# Mutating a minibinder against a bacterial DUF4031 protein

The starting design is a 66-residue minibinder that lays a helix, a strand and a loop against a bacterial DUF4031 domain-containing protein.

Target sequence: MAVLIDPPRWPAWGTVFAHLVSDVSLDELHAFASANGVPRAAFDLDHYDVPERLYDALVAAGAEPVRETELIRRLIASGLRVRAVDRR

Starting binder: HKLYYLYYEIENGELYIYAYDIKTGEPTLVFQVPLEEDEDDSEEELEEIIEFFFETAERLFNLEQQ

Here is the predicted structure of the unmutated complex.
């Protein structure tokens, strides 16, 4: 089972954000996020947006660092990706 | 009532996402990422990757503008 994180590069609120996903299940993702202080408000259907200050702690807790495109490819392959057109 | 819209451009294997301010007419670069295309990627898969990046830009930019 793998929780994945990409480099923090998405500017917002004076910092940069990364994506945190699971390639197994949303239950795994939520449990990992909760255990590591990521607020549920950061969750967007299939991923969390996490700030740079949490990156090192999340990797130390077991998140696998991957490049942005690899993260998305693994999310798509897992079947957990929620496209905007599928939000019904 | 949006005061901006987002659009993207692809150049030299990189995705550029801009926010166009409707009142000023000034675009601002919001995000830039290497696409790292794989020869095995289908056109549909590449579009889905771009869609995910674009959604992230929209979410973060919209939340910051509130």
């Amino acid at each position: 089972m793998a929780v994945l994180i990409d480099p923090p590069r998405w500017p917002a609120w004076g910092t940069v954000f990364a994506h945190l996903v699971s390639d197994v299940s949303l239950d795994e993702l939520h449990a990992f996020a909760s255990a590591n202080g990521v607020p549920r408000a950061a969750f967007d259907l299939d991923h969390y947006d996490v700030p740079e200050r949490l990156y090192d702690a999340l990797v130390a807790a077991g998140a696998e660092p991957v490049r942005e495109t690899e993260l998305i490819r693994r999310l798509i392959a897992s079947g957990l990706r929620v496209r905007a057109v599928d939000r019904r | 009532h949006k005061l901006y819209y987002l659009y993207y451009e692809i150049e030299n294997g990189e995705l550029y996402i801009y926010a166009y301010d409707i009142k000023t007419g000034e675009p601002t670069l919001v995000f830039q990422v290497p696409l790292e295309e794989d020869e095995d990627d289908s056109e549909e898969e590449l579009e889905e990757i771009i869609e995910f990046f674009f959604e992230t830009a929209e979410r973060l930019f919209n939340l910051e503008q509130q």

The binder helix sets Phe52 and Phe53 against target Ile72, and Thr56 and Leu60 against target Trp10. Binder glutamates pair with target Arg67, Arg81 and Arg83, while binder Arg59 meets target Asp44 and Asp49.

All structures and outcomes are computed, not measured, with binding predicted from a model's score for the interface. Each mutant is made from and compared with the incumbent, the best design so far.

## The helix face and neighbouring loop

F52R replaces a binder ring that rests among target His19, His47, Leu71, Ile72, Leu75 and Arg81. The mutant is predicted to bind more weakly. It cannot be placed reliably on the target, but a charge is probably ill suited to this largely nonpolar pocket.

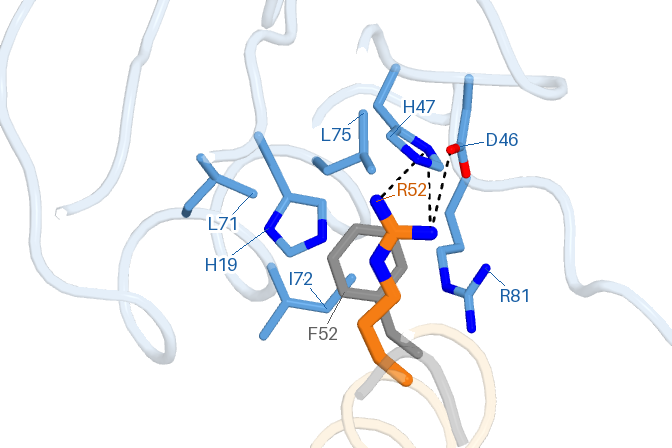
F52R beside target His19, Leu71, Ile72 and Leu75, with the old side chain gray, the new one orange and target residues blue. Throughout, dashed lines are the polar contacts of just the one model drawn; the description keeps to bonds found in a majority of the models.

In P34N/L60F/E64Q, binder Pro34 initially grazes target Arg9 and Thr69, Leu60 lies on target Trp10, Phe17 and Asp49, and Glu64 contacts target Ala12 and Trp13. Predicted affinity is much higher, and this mutant becomes the incumbent. Asn34 makes a backbone hydrogen bond to target Thr69, Phe60 adds target Ala12 to the leucine's contacts, and Gln64 shifts to target Pro11. Binder Gln32 and Leu35 also gain backbone hydrogen bonds. A freer backbone and fuller packing may both help, but their effects are not separated.

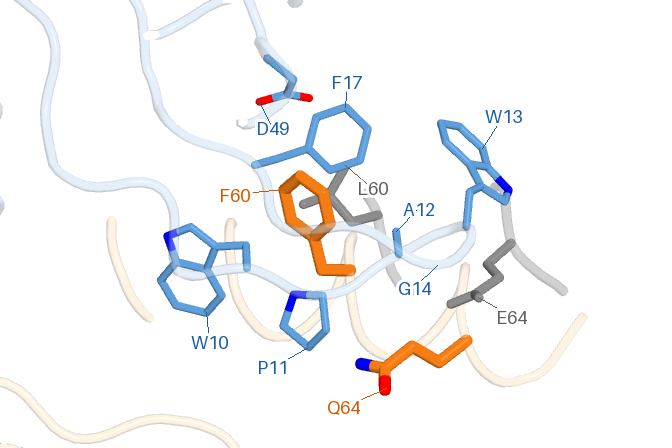
L60F and E64Q with target Trp10, Pro11, Ala12, Trp13 and Phe17.

A57G removes a binder methyl group that sits against target Trp10. The mutation is predicted to weaken binding. Glycine scarcely reaches the ring, and its flexibility may also destabilize the helix.

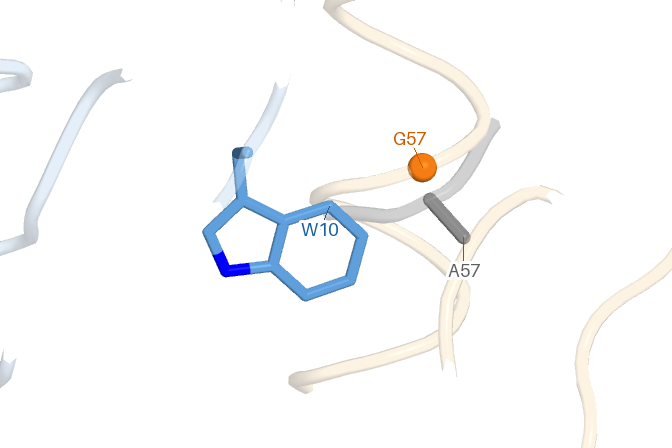
A57G beside target Trp10.

D38G alters a binder loop residue with no lasting target contact. The change is predicted to be neutral and is not kept. Glycine makes no steady contact either, suggesting that this side chain matters little.

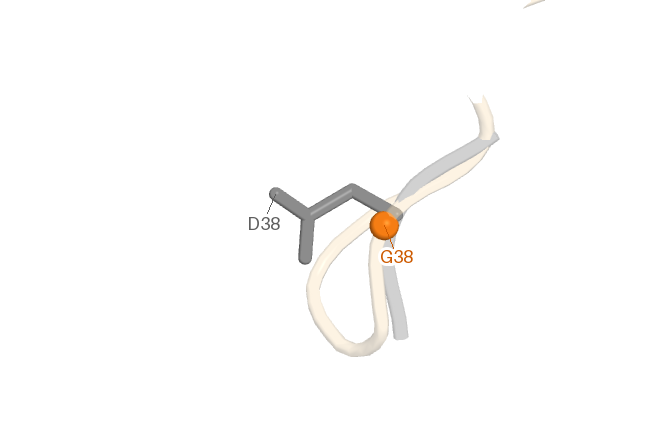
D38G, with no target residue close enough to draw.

I49Y/E51W/R59N/Q64V spans the binder helix, where Ile49 touches target Ile72 and Arg73, Glu51 pairs with target Arg81 and Arg83, Arg59 pairs with target Asp44 and Asp49, and Gln64 meets target Pro11. The mutant is far inferior by the score. Tyr49 hydrogen-bonds to target Arg73, and Trp51 and Val64 reach target Ala84 and Ala12, respectively, but the salt bridges from positions 51 and 59 vanish. Lost charge pairing is a plausible cause, although no single mutation can be blamed.

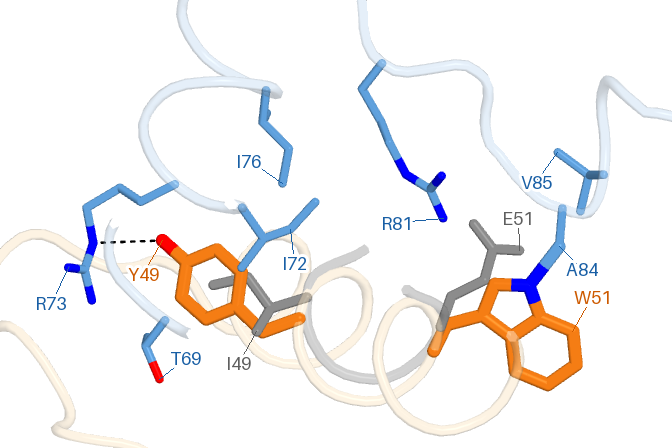
I49Y and E51W with target Ile72, Arg73, Arg81 and Ala84.

E36S shortens a binder loop residue that forms a salt bridge with target Arg67, touches target Thr69 and makes a backbone hydrogen bond to target Arg73. Predicted affinity is lower. Serine holds none of these contacts. Binder Glu37 takes over the salt bridge, apparently without making up for the rest.

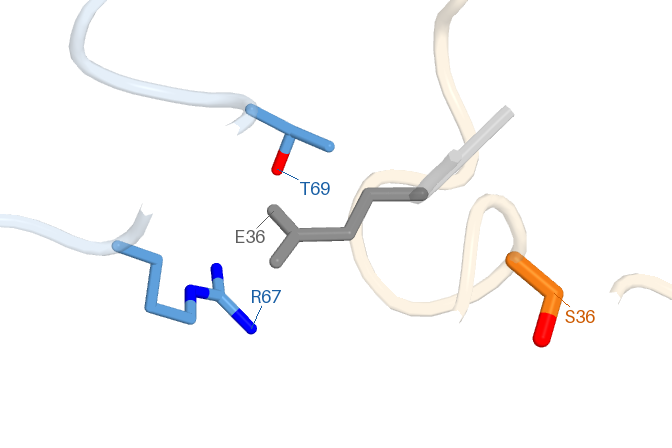
E36S near target Arg67 and Thr69.

Near the end of the binder helix, Q64L replaces a glutamine resting on target Pro11. The score is essentially unchanged, and Gln64 stays. Leucine rests on the same proline, so the amide seems dispensable.

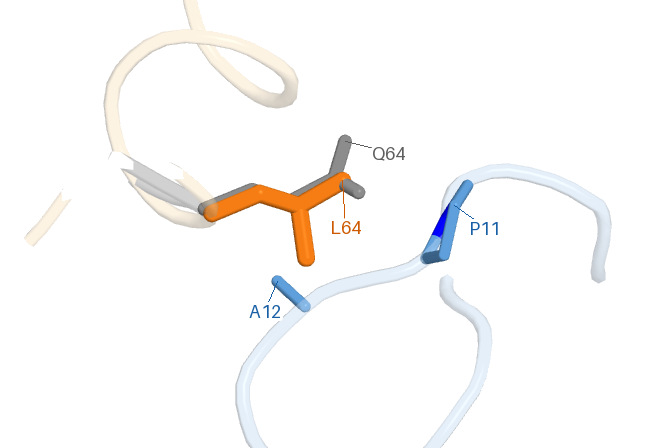
Q64L beside target Pro11 and Ala12.

E51D/F53R/F60Y changes binder Glu51, paired with target Arg81 and Arg83; Phe53, against target Glu68 and Ile72; and Phe60, on the patch around target Trp10. The combination is predicted to be strongly deleterious. Arg53 pairs with target Glu68 and Tyr60 hydrogen-bonds to target Asp49, but Asp51 loses the salt bridges and position 53 leaves target Ile72. The new polar contacts apparently cannot offset these losses and those of backbone bonds along the binder strand.

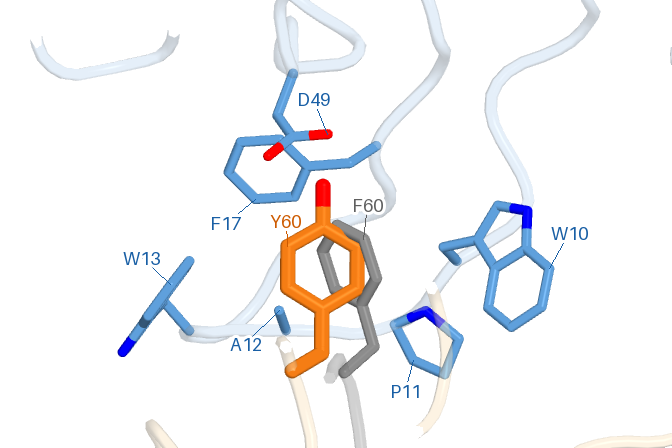
F60Y with target Trp10, Ala12, Phe17 and Asp49.

## The arginine rim and the pocket beside it

E55A removes the binder carboxylate that pairs with target Arg81 and Arg87. Predicted binding is about the same, and the incumbent stands. Alanine has no steady contact, and binder Glu48 and Glu51 also lose salt bridges. Such pairs may gain little over contact with water.

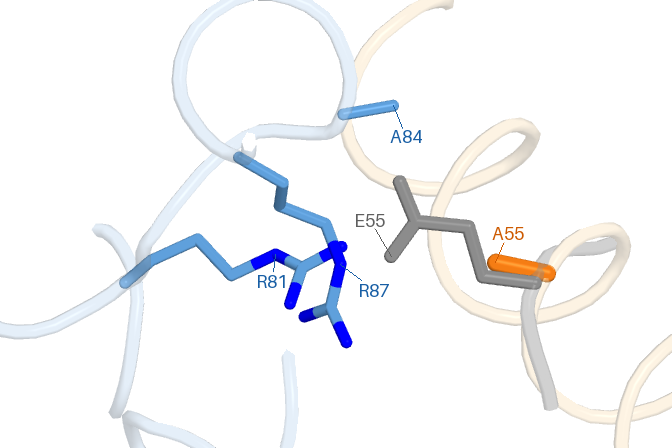
E55A near target Arg81, Ala84 and Arg87.

L35G strips the side chain from a binder loop residue that makes a backbone hydrogen bond to target Arg73. The mutant is predicted to bind much more weakly. Gly35 only brushes target Arg67, and the backbone bonds from binder positions 34 to 36 disappear. Leucine probably helps hold the loop in a shape that presents its backbone to the target.

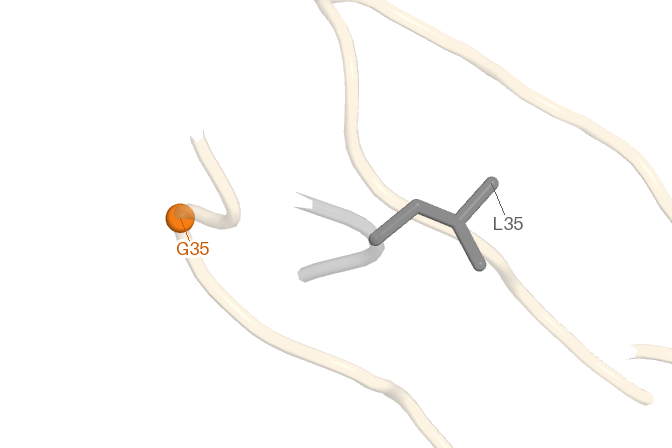
L35G with the old binder laid onto the new pose and no target residue close enough to draw.

In V33D/E48W/F52W/T56F, binder Val33 starts out barely reaching target Glu68, Glu48 contacts target Ile76 and Arg83, Phe52 occupies the pocket at target Leu71, and Thr56 hydrogen-bonds to target His19. Predicted affinity is far lower. The larger rings touch more of the target, but the Glu48 salt bridge and Thr56 hydrogen bond are gone. Asp33 pairs with target Arg67 while sitting near the like charge of target Glu68. Repulsion, crowding and lost polar contacts could each contribute.

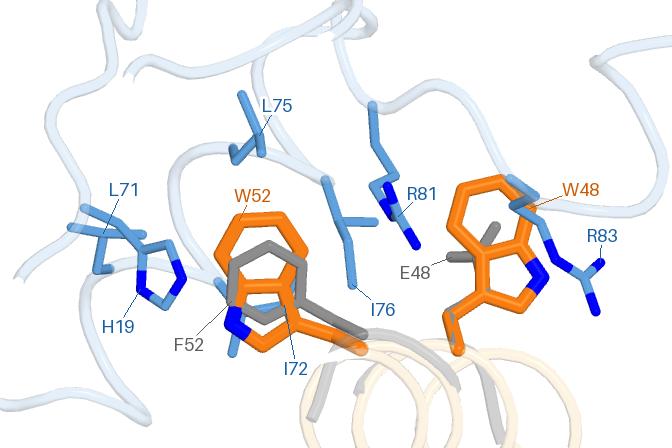
F52W and E48W with target His19, Leu71, Ile76 and Arg83.

E55Q neutralizes the binder's partner for target Arg81 and Arg87. The mutation is predicted to be neutral and is not adopted. Gln55 hydrogen-bonds to target Arg81, and as with alanine, the charge appears unnecessary.

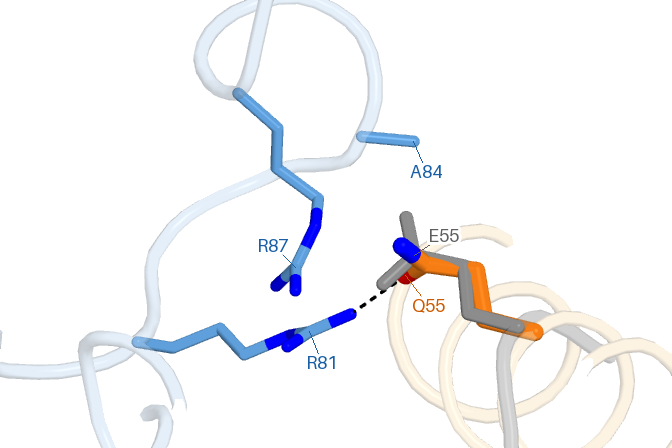
E55Q near target Arg81, Ala84 and Arg87.

## The strand and loop edge

F31L/L35Y/E37N alters binder Phe31, which lies on target Arg9 and Trp10, along with Leu35 and Glu37, which respectively bond to and graze target Arg73. Together they are predicted to weaken binding greatly. Leu31 keeps the same partners, but Tyr35 makes only glancing contact and Asn37 nothing steady. The backbone bonds from positions 34 to 36 are again lost, suggesting a displaced loop.

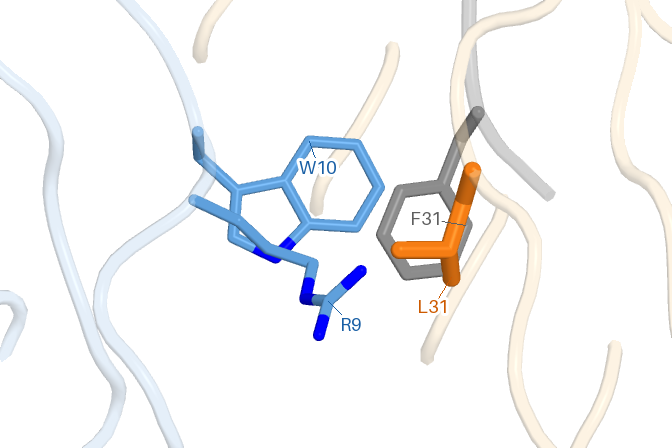
F31L against target Arg9 and Trp10.

E36S/E37D/E55D/F60L trims binder Glu36 and Glu37, near target Arg67 and Arg73; Glu55, paired with target Arg81 and Arg87; and Phe60, on the target's Trp10 patch. This mutant is inferior by the score. Asp37 pairs with target Arg67 and Arg73 and Asp55 retains target Arg81, but Ser36 disengages and Leu60 misses target Phe17 and Asp49. E36S was unfavorable alone, and thinner packing may add to its cost.

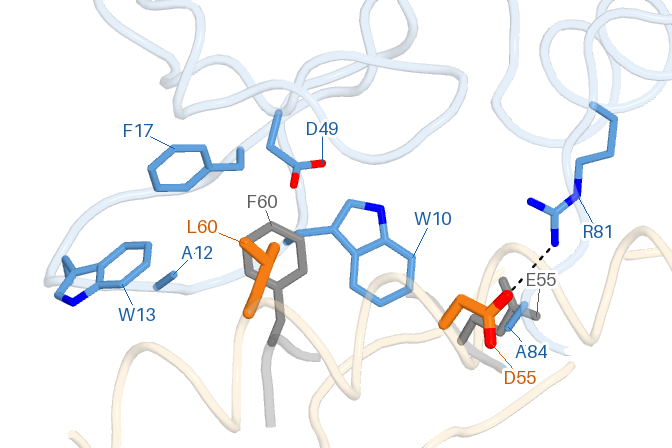
F60L and E55D with target Trp10, Phe17, Asp49 and Arg81.

Y20F/V33T/E37D/D38G involves binder Tyr20 and Asp38, which have no steady target contact; Val33, which skims target Arg9, Glu68 and Thr69; and Glu37, which skims target Arg73. The mutant is predicted to bind more tightly and becomes the incumbent. Thr33 hydrogen-bonds to target Arg67 and Glu68, while Asp37 pairs with target Arg67 and Arg73 and bonds to target Thr69. Phe20 and Gly38 make little or no contact. The new polar network is a likely explanation, though no mutation is shown to help alone.

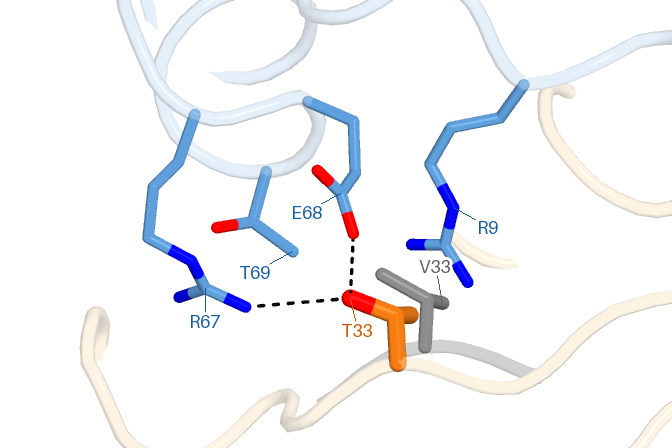
V33T among target Arg9, Arg67, Glu68 and Thr69.

## Around the target's aspartates and Trp10

R59K exchanges the binder arginine that pairs with target Asp44 and Asp49 for another positive residue. The mutation is predicted to be beneficial and is carried forward. Lysine keeps both partners, and binder Thr56 regains its hydrogen bond to target His19, while loop contacts are both gained and lost. These shifts do not clearly explain the improvement.

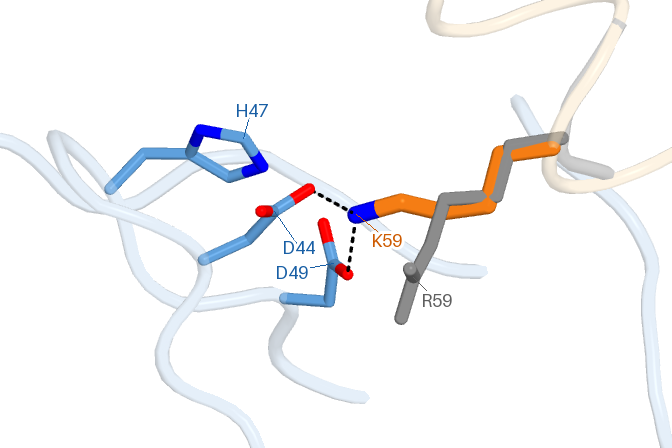
R59K with target Asp44, His47 and Asp49.

T33N/E36Q/E48M/T56Y replaces binder Thr33 and Thr56, hydrogen-bonded to target Glu68 and His19, and binder Glu36 and Glu48, paired with target Arg67 and Arg83. Predicted affinity falls sharply. Asn33 keeps its bond, but Gln36 and Met48 lose the salt bridges, and Tyr56 touches target His19 without bonding to it. Both mutants with an aromatic residue at 56 fare badly, hinting at limited room, although both also replace Glu48.

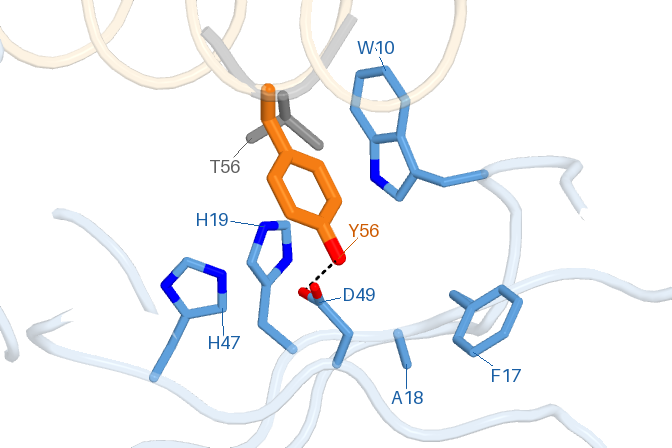
T56Y with target Trp10, His19 and His47.

V30I enlarges a binder strand residue that has no steady target contact. Predicted affinity hardly moves, so Val30 remains. Isoleucine also fails to engage the target, which probably explains the indifference.

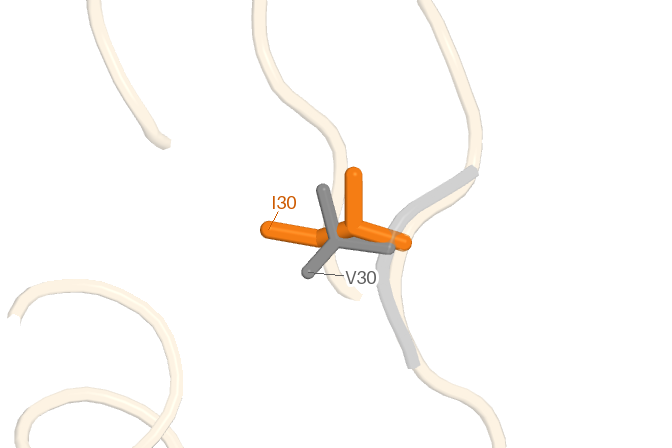
V30I, with no target residue close enough to draw.

A57G, now made in the current incumbent, again removes the binder methyl group on target Trp10. It is predicted to weaken binding greatly. Glycine is left with only a glancing contact, and poorer packing or a looser helix may be responsible. The contacts do not show why the penalty is larger this time.

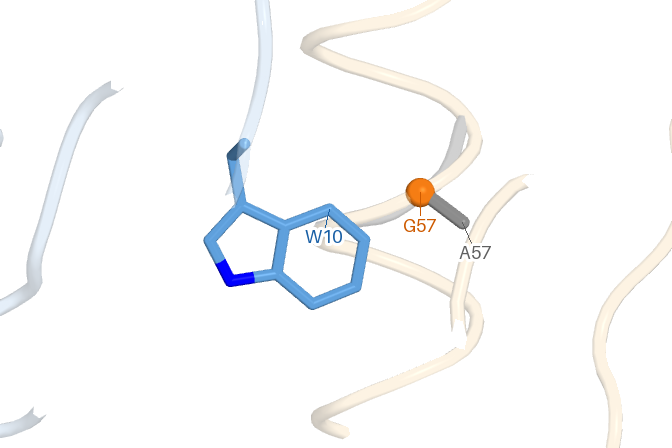
A57G next to target Trp10.

## The interface as a whole

The best design is the one produced by R59K, which is far superior to the start by the score. It carries Y20F/V33T/P34N/E37D/D38G/R59K/L60F/E64Q.

Final binder: HKLYYLYYEIENGELYIYAFDIKTGEPTLVFQTNLEDGEDDSEEELEEIIEFFFETAEKFFNLQQQ

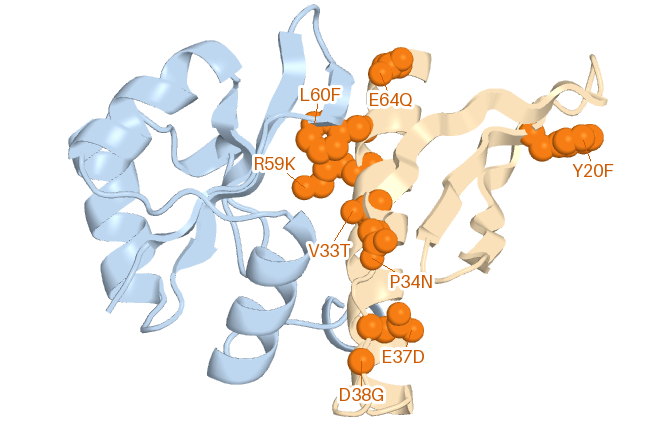
The final complex, with the target pale blue, the binder pale orange and side chains that differ from the start as orange spheres.

The predictions favor a binder helix with a largely nonpolar face: Phe52 and Phe53 around target Ile72, and Ala57 and Phe60 on target Trp10, with a small hydrogen-bonding Thr56 at target His19. Beside this face, they favor a positive residue at 59, lysine over arginine, for target Asp44 and Asp49. Glutamates at 48 and 51 suit the target's arginines, while binder positions 30, 38, 55 and 64 tolerate the single mutations tried.

Along the binder's strand and loop, the predictions favor Leu35 and the nearby backbone hydrogen bonds, Thr33 facing target Glu68, and acidic residues at 36 and 37 near target Arg67 and Arg73. Single mutations support the preferences at 35, 36, 52, 57 and 59; the others are inferred from combinations. The changes to avoid are glycine at 35 or 57, serine at 36 and arginine at 52, and, less certainly, arginine at 53, an acid at 33 and a bulky ring at 56.